The target is the FAD-binding FR-type domain of putative respiratory burst oxidase homolog protein J from Arabidopsis thaliana.

Target sequence: EHNHRVHIIKAIVYSGNVLALYMTKPQGFKYKSGMYMFVKCPDISKFEWHPFSITSAPGDEYLSVHIRALGDWTSELRNRFAETCEPHQKSKPSPNDLIRMETRARGANPHVEESQALFPRIFIKGPYGAPAQS

Starting minibinder sequence: STREQIRDLQEIAQQIVRLLPRKKAKLRRLIAALESGDSDDSPAELRAKIAATRESIEQDAQYLPMILATIRALQS

Backbone model:
């Protein structure tokens, strides 16, 4: 059983409509580089799971995915996270694009249940797939 | 458990297969709208939506075989 509700640490929208999600790593969630996982957002669809490569390193304390807003579901996901965060200024590229979209709900209210109600709910399944190793 | 993992992967593969015709139908509607000119979207907006929809379909075509291969590996 690999179905986990995760808490979003931060969400970053990069130029080119890429949404980066950083999330808590469930206990015992171990993977190798090149593995993928499925992401569901019940606030968009109660049924749809979408695959994404895991972009965090196996030893990181968090999980991350980078999602291009290509279709209806991924565009809606990006839009919902963008609506939750207040952009400070235009999306001027910086080496760090970390702070503009990420922290309102996480840092604004230490009572996590109420703060997380502002972010879309995210569930994951995985990890799946192993790099070729023989 | 392995059986639960296989069941989950099968359900997700079925979801991709079920949704893919909807994406293809959306692509056809966008192309028809571009050709006819009967749309609230500009030609540039339509071309962008067409490109994004094609990439989304291509992504599904990449992940579906990976999911099926994962299922086969777990069943062996």
């Amino acid at each position: 059983e690999h179905n986990h509700r995760v808490h979003i640490i931060k969400a970053i929208v990069y130029s080119g409509n890429v949404l980066a999600l950083y999330m808590t790593k469930p206990q015992g969630f171990k993977y190798k580089s090149g593995m993928y996982m499925f992401v569901k957002c019940p606030d968009i669809s109660k049924f749809e799971w979408h695959p994404f490569s895991i972009t965090s390193a196996p030893g990181d304390e968090y999980l991350s995915v980078h999602i291009r807003a290509l279709g209806d579901w991924t565009s809606e996901l990006r839009n919902r996270f963008a609506e939750t965060c207040e952009p400070h200024q235009k999306s001027k590229p910086s080496p760090n694009d970390l702070i503009r979209m990420e922290t309102r709900a996480r840092g604004a209210n230490p009572h996590v249940e109420e703060s997380q109600a502002l972010f879309p709910r995210i569930f994951i399944k995985g990890p799946y797939g192993a790099p070729a190793q023989s | 458990s392995t059986r639960e993992q296989i069941r989950d992967l099968q359900e997700i593969a079925q979801q991709i297969v079920r949704l893919l015709p909807r994406k293809k139908a959306k692509l056809r509607r966008l192309i028809a709208a571009l050709e006819s000119g009967d749309s609230d979207d500009s030609p540039a907006e339509l071309r962008a939506k067409i490109a994004a929809t094609r990439e989304s379909i291509e992504q599904d075509a990449q992940y579906l075989p990976m999911i099926l291969a994962t299922i086969r590996a777990l069943q062996s």

All structures and outcomes here are computed predictions, and none has been tested by experiment.

## Mutant 1

Can Ala61Glu in the binder be regarded as beneficial for engaging the target?

Prediction: No, it is detrimental relative to the reference, meaning the best design so far, here the starting sequence. Neither residue makes a steady target contact from this spot on helix 2. Elsewhere, binder Gln15 loses its contacts with target Glu48 and Trp49, and binder Tyr63 its hydrogen bond to the backbone of target Ser53, so the harm seems indirect.

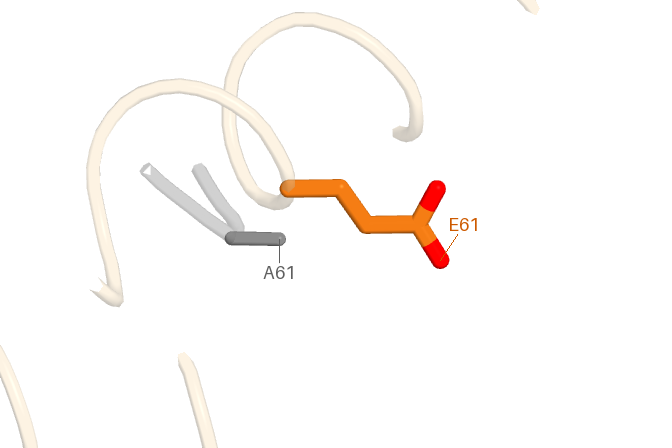
Ala61Glu, with the old side chain gray and the new one orange; target residues, blue in other close-ups, are too distant to be drawn. In every panel, a dashed line is a polar contact in that particular model; the text counts only contacts that most of the models share.

## Mutant 2

What is the verdict on Ile12Tyr?

Prediction: Detrimental. Ile12, on binder helix 1, rests against target Phe38 and Trp49, whereas the mutant has no reliable placement on the target. Tyrosine is probably too bulky or too polar for this aromatic patch.

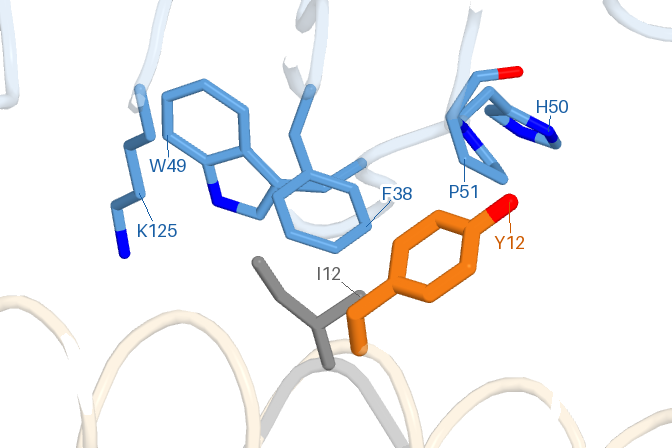
Ile12Tyr, overlaid on the reference pose, with target Phe38, Trp49, His50, Pro51 and Lys125.

## Mutant 3

Is Leu9Phe good or bad news for binding?

Prediction: Very bad news. Leu9 on helix 1 nestles against target Phe38 and Tyr128, and with phenylalanine the binding arrangement becomes uncertain. Both side chains are hydrophobic, which suggests that size and shape matter here.

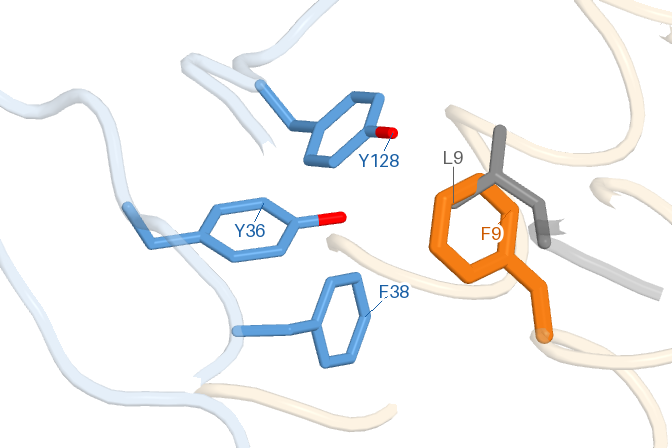
Leu9Phe beside target Tyr36, Phe38 and Tyr128.

## Mutant 4

Would Gln15Ile be worth keeping?

Prediction: No, binding declines sharply. Gln15 on helix 1 lies against target Glu48 and hydrogen-bonds to the backbone of target Trp49. The branched, nonpolar isoleucine side chain cannot make that bond, which may be why no convincing complex emerges.

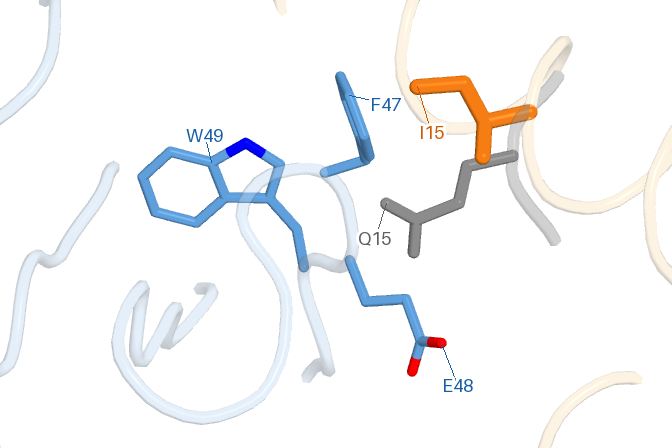
Gln15Ile with target Phe47, Glu48 and Trp49.

## Mutant 5

Does the Tyr63Leu mutant hold the target as well as the reference does?

Prediction: No, it holds on far less well. Tyr63 on helix 2 meets target Tyr36 and Pro51 and hydrogen-bonds to both the backbone and side chain of target Ser53. The mutant cannot be placed with confidence, so a purely hydrocarbon side chain may suit this partly polar site poorly.

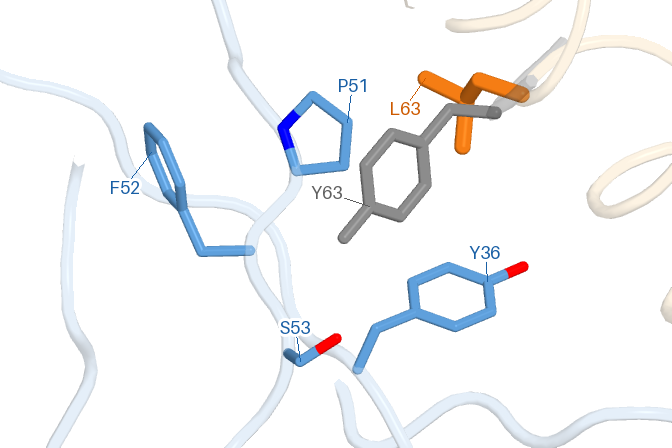
Tyr63Leu among target Tyr36, Pro51, Phe52 and Ser53.

## Mutant 6

Can Thr70Pro be considered beneficial for binding?

Prediction: No, it is strongly detrimental. Binder Thr70 hydrogen-bonds to target Tyr36 and touches target Tyr128, while the mutant has no dependable bound position. Proline removes the hydroxyl and lacks a backbone NH, so it probably distorts helix 2 as well.

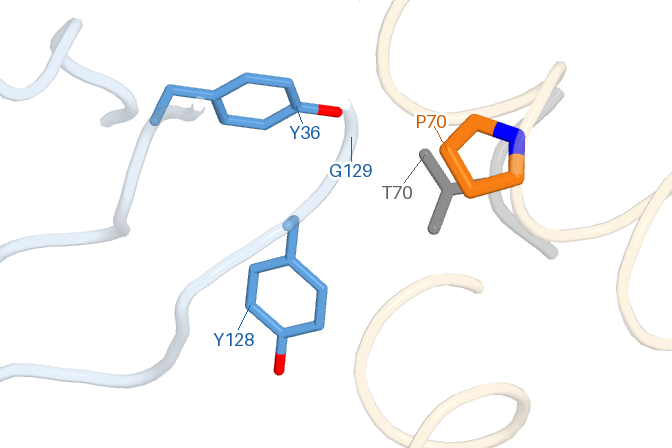
Thr70Pro near target Tyr36, Tyr128 and Gly129.

## Mutant 7

What is the verdict on Gln15Arg/Met66Glu?

Prediction: Strongly detrimental. In the reference, Gln15 engages target Glu48 and Trp49, and Met66 on helix 2 leans on target Tyr36. The mutant's contacts are too uncertain to read. A carboxylate against an aromatic ring could be costly, as could fitting in the longer arginine, but their effects cannot be separated.

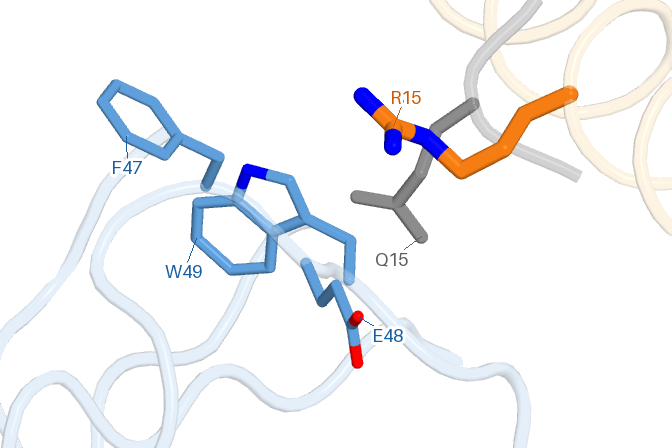
Gln15Arg with target Phe47, Glu48 and Trp49.

## Mutant 8

Is Gln5Glu/Glu55Lys good or bad news for the binder?

Prediction: Bad news. Gln5 on helix 1 touches target His2, while Glu55 on helix 2 forms a salt bridge with target Arg68 and contacts target Leu70. No clear binding arrangement emerges for the mutant. Repulsion between lysine and that arginine is plausible, though Gln5Glu may contribute too.

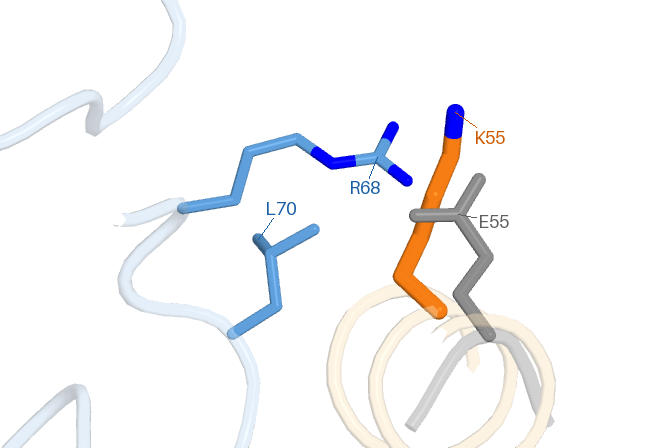
Glu55Lys beside target Arg68 and Leu70.

## Mutant 9

Would Ala52Gly/Ser56Asn be worth keeping?

Prediction: Yes, binding improves. On helix 2, glycine gives up most of Ala52's contact with target Leu70, but Asn56 settles against target Leu70 and Gly71, which serine only grazes. Asparagine's longer reach may outweigh the lost methyl group, although neither substitution is tested alone. This mutant becomes the reference.

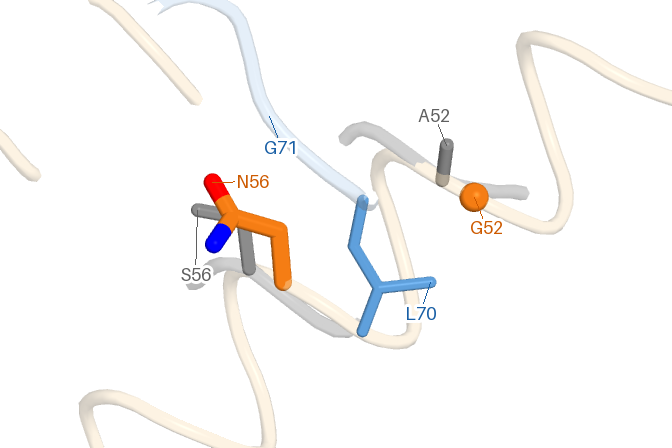
Ala52Gly/Ser56Asn with target Leu70 and Gly71.

## Mutant 10

Does the Asp8Glu/Ala69Gly mutant hold the target as well as the new reference does?

Prediction: No, it holds on less well. On helix 1, Glu8 keeps aspartate's salt bridge to target Lys125 but loses the packing against it and comes near the like-charged target Glu1. On helix 2, Gly69 loses alanine's contact with target Pro131 and may loosen the helix. Either substitution could be responsible.

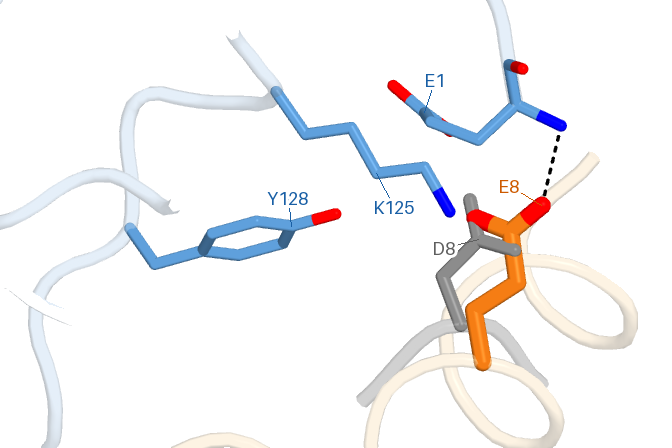
Asp8Glu near target Glu1, Lys125 and Tyr128.

## Mutant 11

Can Ser1Gln/Ile67Leu be regarded as beneficial?

Prediction: No, it is highly detrimental. The binder's first residue only brushes target Glu1 in either form. On helix 2, Ile67 spans target Tyr36 and Phe38, whereas leucine reaches only Phe38. The altered branching is the likelier cause, though the pair does not prove it.

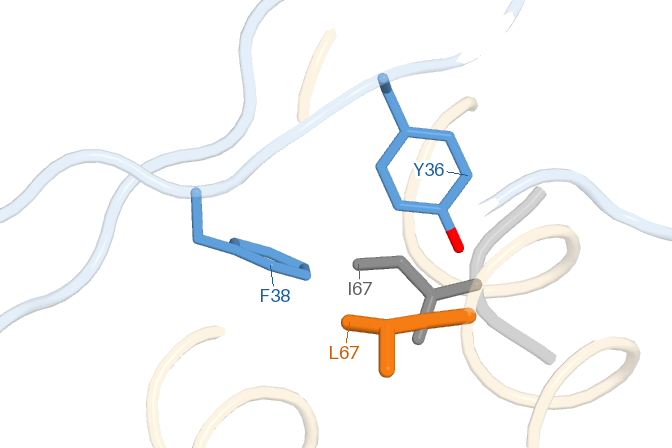
Ile67Leu with target Tyr36 and Phe38.

## Mutant 12

What is the verdict on Gln5Asp/Tyr63Lys?

Prediction: Strongly detrimental. In this reference, Gln5 lies against target Tyr128, and Tyr63 contacts target Tyr36, Pro51 and Phe52 while hydrogen-bonding to Ser53. The mutant finds no trustworthy placement. A flexible, positive lysine may be a poor match for that site, and the shorter Asp5 may add to the loss.

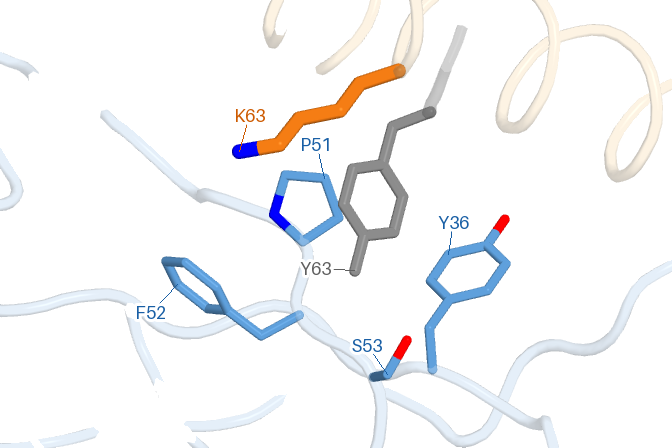
Tyr63Lys among target Tyr36, Pro51, Phe52 and Ser53.

## Mutant 13

Is Lys26His/Gln59Asn good or bad news for binding?

Prediction: Very bad news. Lys26 on helix 1 forms a salt bridge with target Asp72, and Gln59 on helix 2 skims target Arg68 and Leu70. Neither shorter replacement keeps a steady contact. Histidine is mostly uncharged, so the lost charge pair is a reasonable explanation, if not an isolated one.

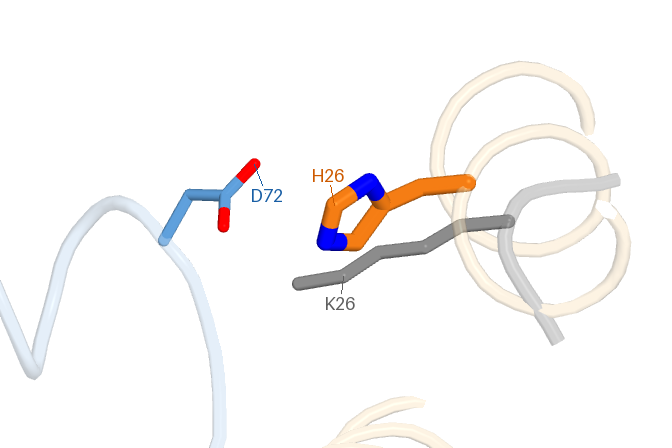
Lys26His and target Asp72.

## Mutant 14

Would Gly52Ala/Tyr63Asp be worth keeping?

Prediction: Yes, binding improves. The restored Ala52 again rests on target Leu70, and binder Leu19 gains contact with target Glu48. Asp63 keeps only target Pro51 among tyrosine's partners, and binder Ile67 loses target Tyr36.

These contacts do not fully explain the gain, and neither substitution can take sole credit. Still, the ring at binder position 63 is evidently dispensable in this setting. This mutant becomes the reference, retaining Asn56.

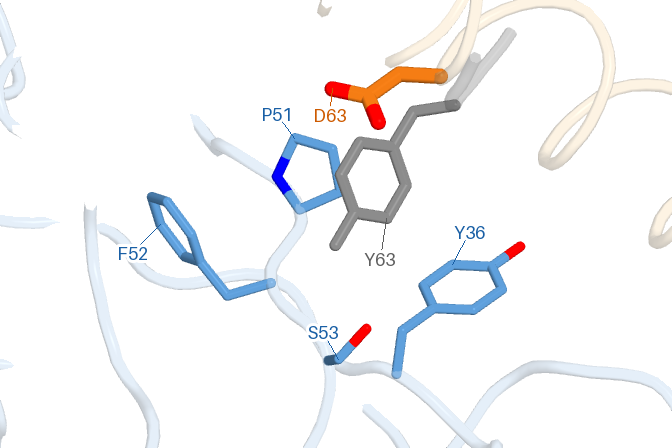
Tyr63Asp among target Tyr36, Pro51, Phe52 and Ser53.

## Mutant 15

Does the Thr53Lys mutant hold the target as well as the reference does?

Prediction: Yes, and even better. Thr53 on helix 2 scarcely reaches target Leu70, whereas the long, positive lysine lies along target Asp72 and forms a salt bridge with it, taking over from binder Lys26.

Helix 1 contacts shift too. Binder Gln5 gains a hydrogen bond to the backbone of target Pro127, binder Lys23 pairs with target Glu48, and binder Gln15 trades target Glu48 and Trp49 for Phe47. The benefit may come from both the new charge pair and this reseating. Thr53Lys joins the reference.

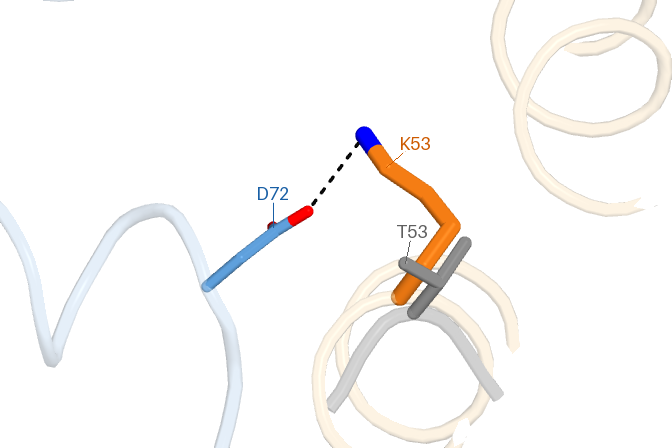
Thr53Lys and target Asp72, with the previous binder overlaid on the new pose.

## Mutant 16

Can Lys23Asp/Ala52Gln be considered beneficial for engaging the target?

Prediction: No, it is strongly detrimental. Asp23 loses lysine's salt bridge to target Glu48. Gln52 still lies against target Gly71 and Asp72 and adds a hydrogen bond to target Ser75, but alanine's backbone-to-backbone bond with Asp72 is gone. Binder Asn56 switches from packing against Asp72 to hydrogen-bonding with it. The new bonds apparently fail to offset the losses, and either substitution may be at fault.

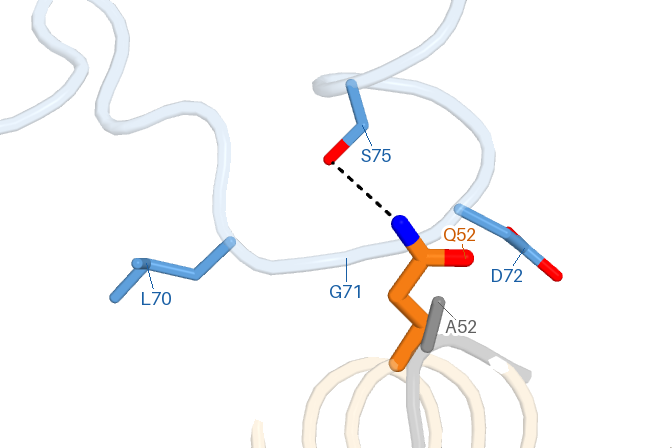
Ala52Gln with target Leu70, Gly71, Asp72 and Ser75.

## Mutant 17

What is the verdict on Leu9Tyr/Glu11Gly?

Prediction: Highly detrimental. Leu9 sits against target Phe38 and Tyr128, while Glu11 only grazes target Lys125. The mutant's position on the target is unresolved. As with Leu9Phe, a ring may crowd the site, and glycine may also destabilize helix 1.

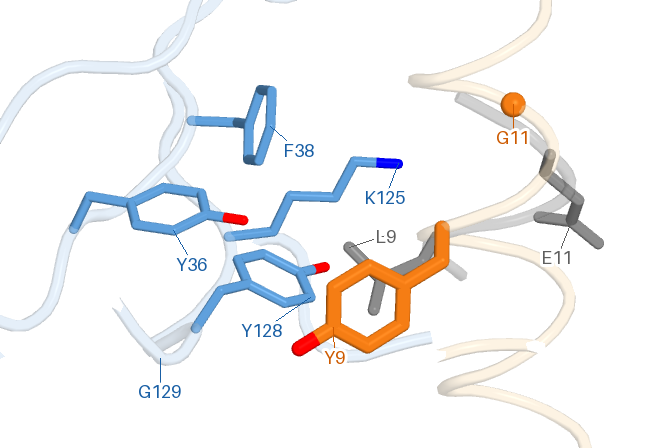
Leu9Tyr/Glu11Gly near target Tyr36, Phe38, Lys125, Tyr128 and Gly129.

## Mutant 18

Is Glu55Ile good or bad news for binding?

Prediction: Neither good nor bad. Both side chains lie against target Leu70 and Gly71. In this reference Glu55 no longer pairs with target Arg68, which may be why its charge is expendable. The reference stays unchanged.

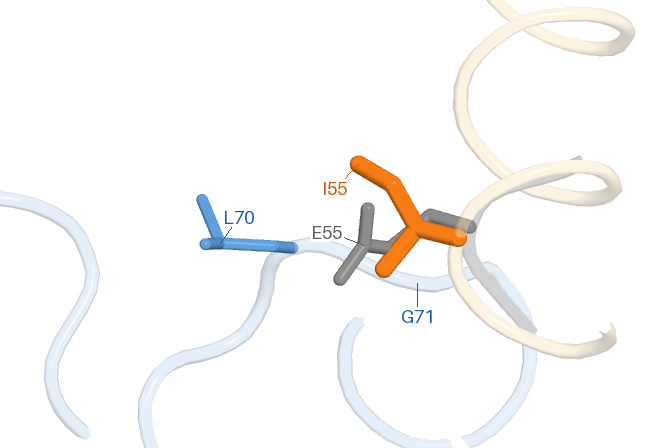
Glu55Ile beside target Leu70 and Gly71.

## The resulting design

The best design overall is mutant 15, which carries Thr53Lys/Ser56Asn/Tyr63Asp relative to the start. It is predicted to bind far better than the starting design, and its interface is modelled with confidence.

Final sequence: STREQIRDLQEIAQQIVRLLPRKKAKLRRLIAALESGDSDDSPAELRAKIAAKRENIEQDAQDLPMILATIRALQS

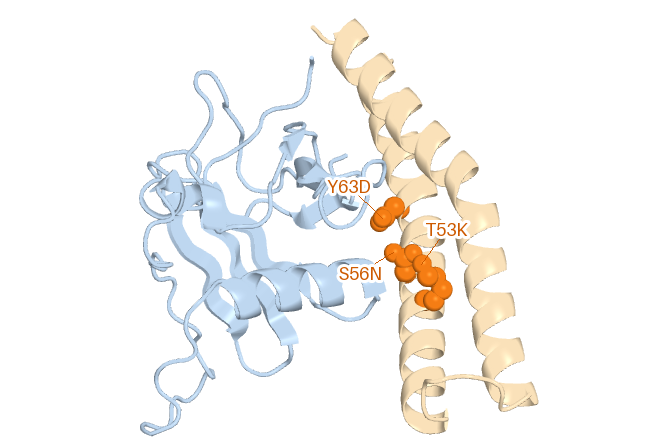
The whole final complex, with the target pale blue, the binder pale orange and side chains that differ from the start as orange spheres.

## What this target wants

The predictions favor aliphatic side chains against the target's aromatic patch of Tyr36, Phe38, Trp49 and Tyr128. Binder Leu9, Ile12, Met66 and Ile67 supply them, and the hydroxyl of binder Thr70 bonds to target Tyr36. Alongside, binder Gln5 reaches target Pro127 and Tyr128, and binder Gln15 meets target Phe47.

They also favor positive partners for the target's acidic loop residues: binder Lys23 for Glu48, and binder Lys53 for Asp72. Along the target loop from Leu70 to Asp72, the preferred binder has a small residue at 52 and asparagine at 56, while 55 accepts glutamate or isoleucine. At binder position 63, aspartate does well together with Ala52, whereas mutants carrying leucine or lysine fare poorly.

In the binder, the predictions argue against aromatic rings at 9, tyrosine at 12, isoleucine at 15, proline at 70 and glutamate at 61, even though that last position makes no steady target contact. Paired substitutions suggest, less firmly, that a designer should also avoid putting an acid at 66, changing the branching at 67 or leaving target Glu48 or Asp72 without a lysine partner.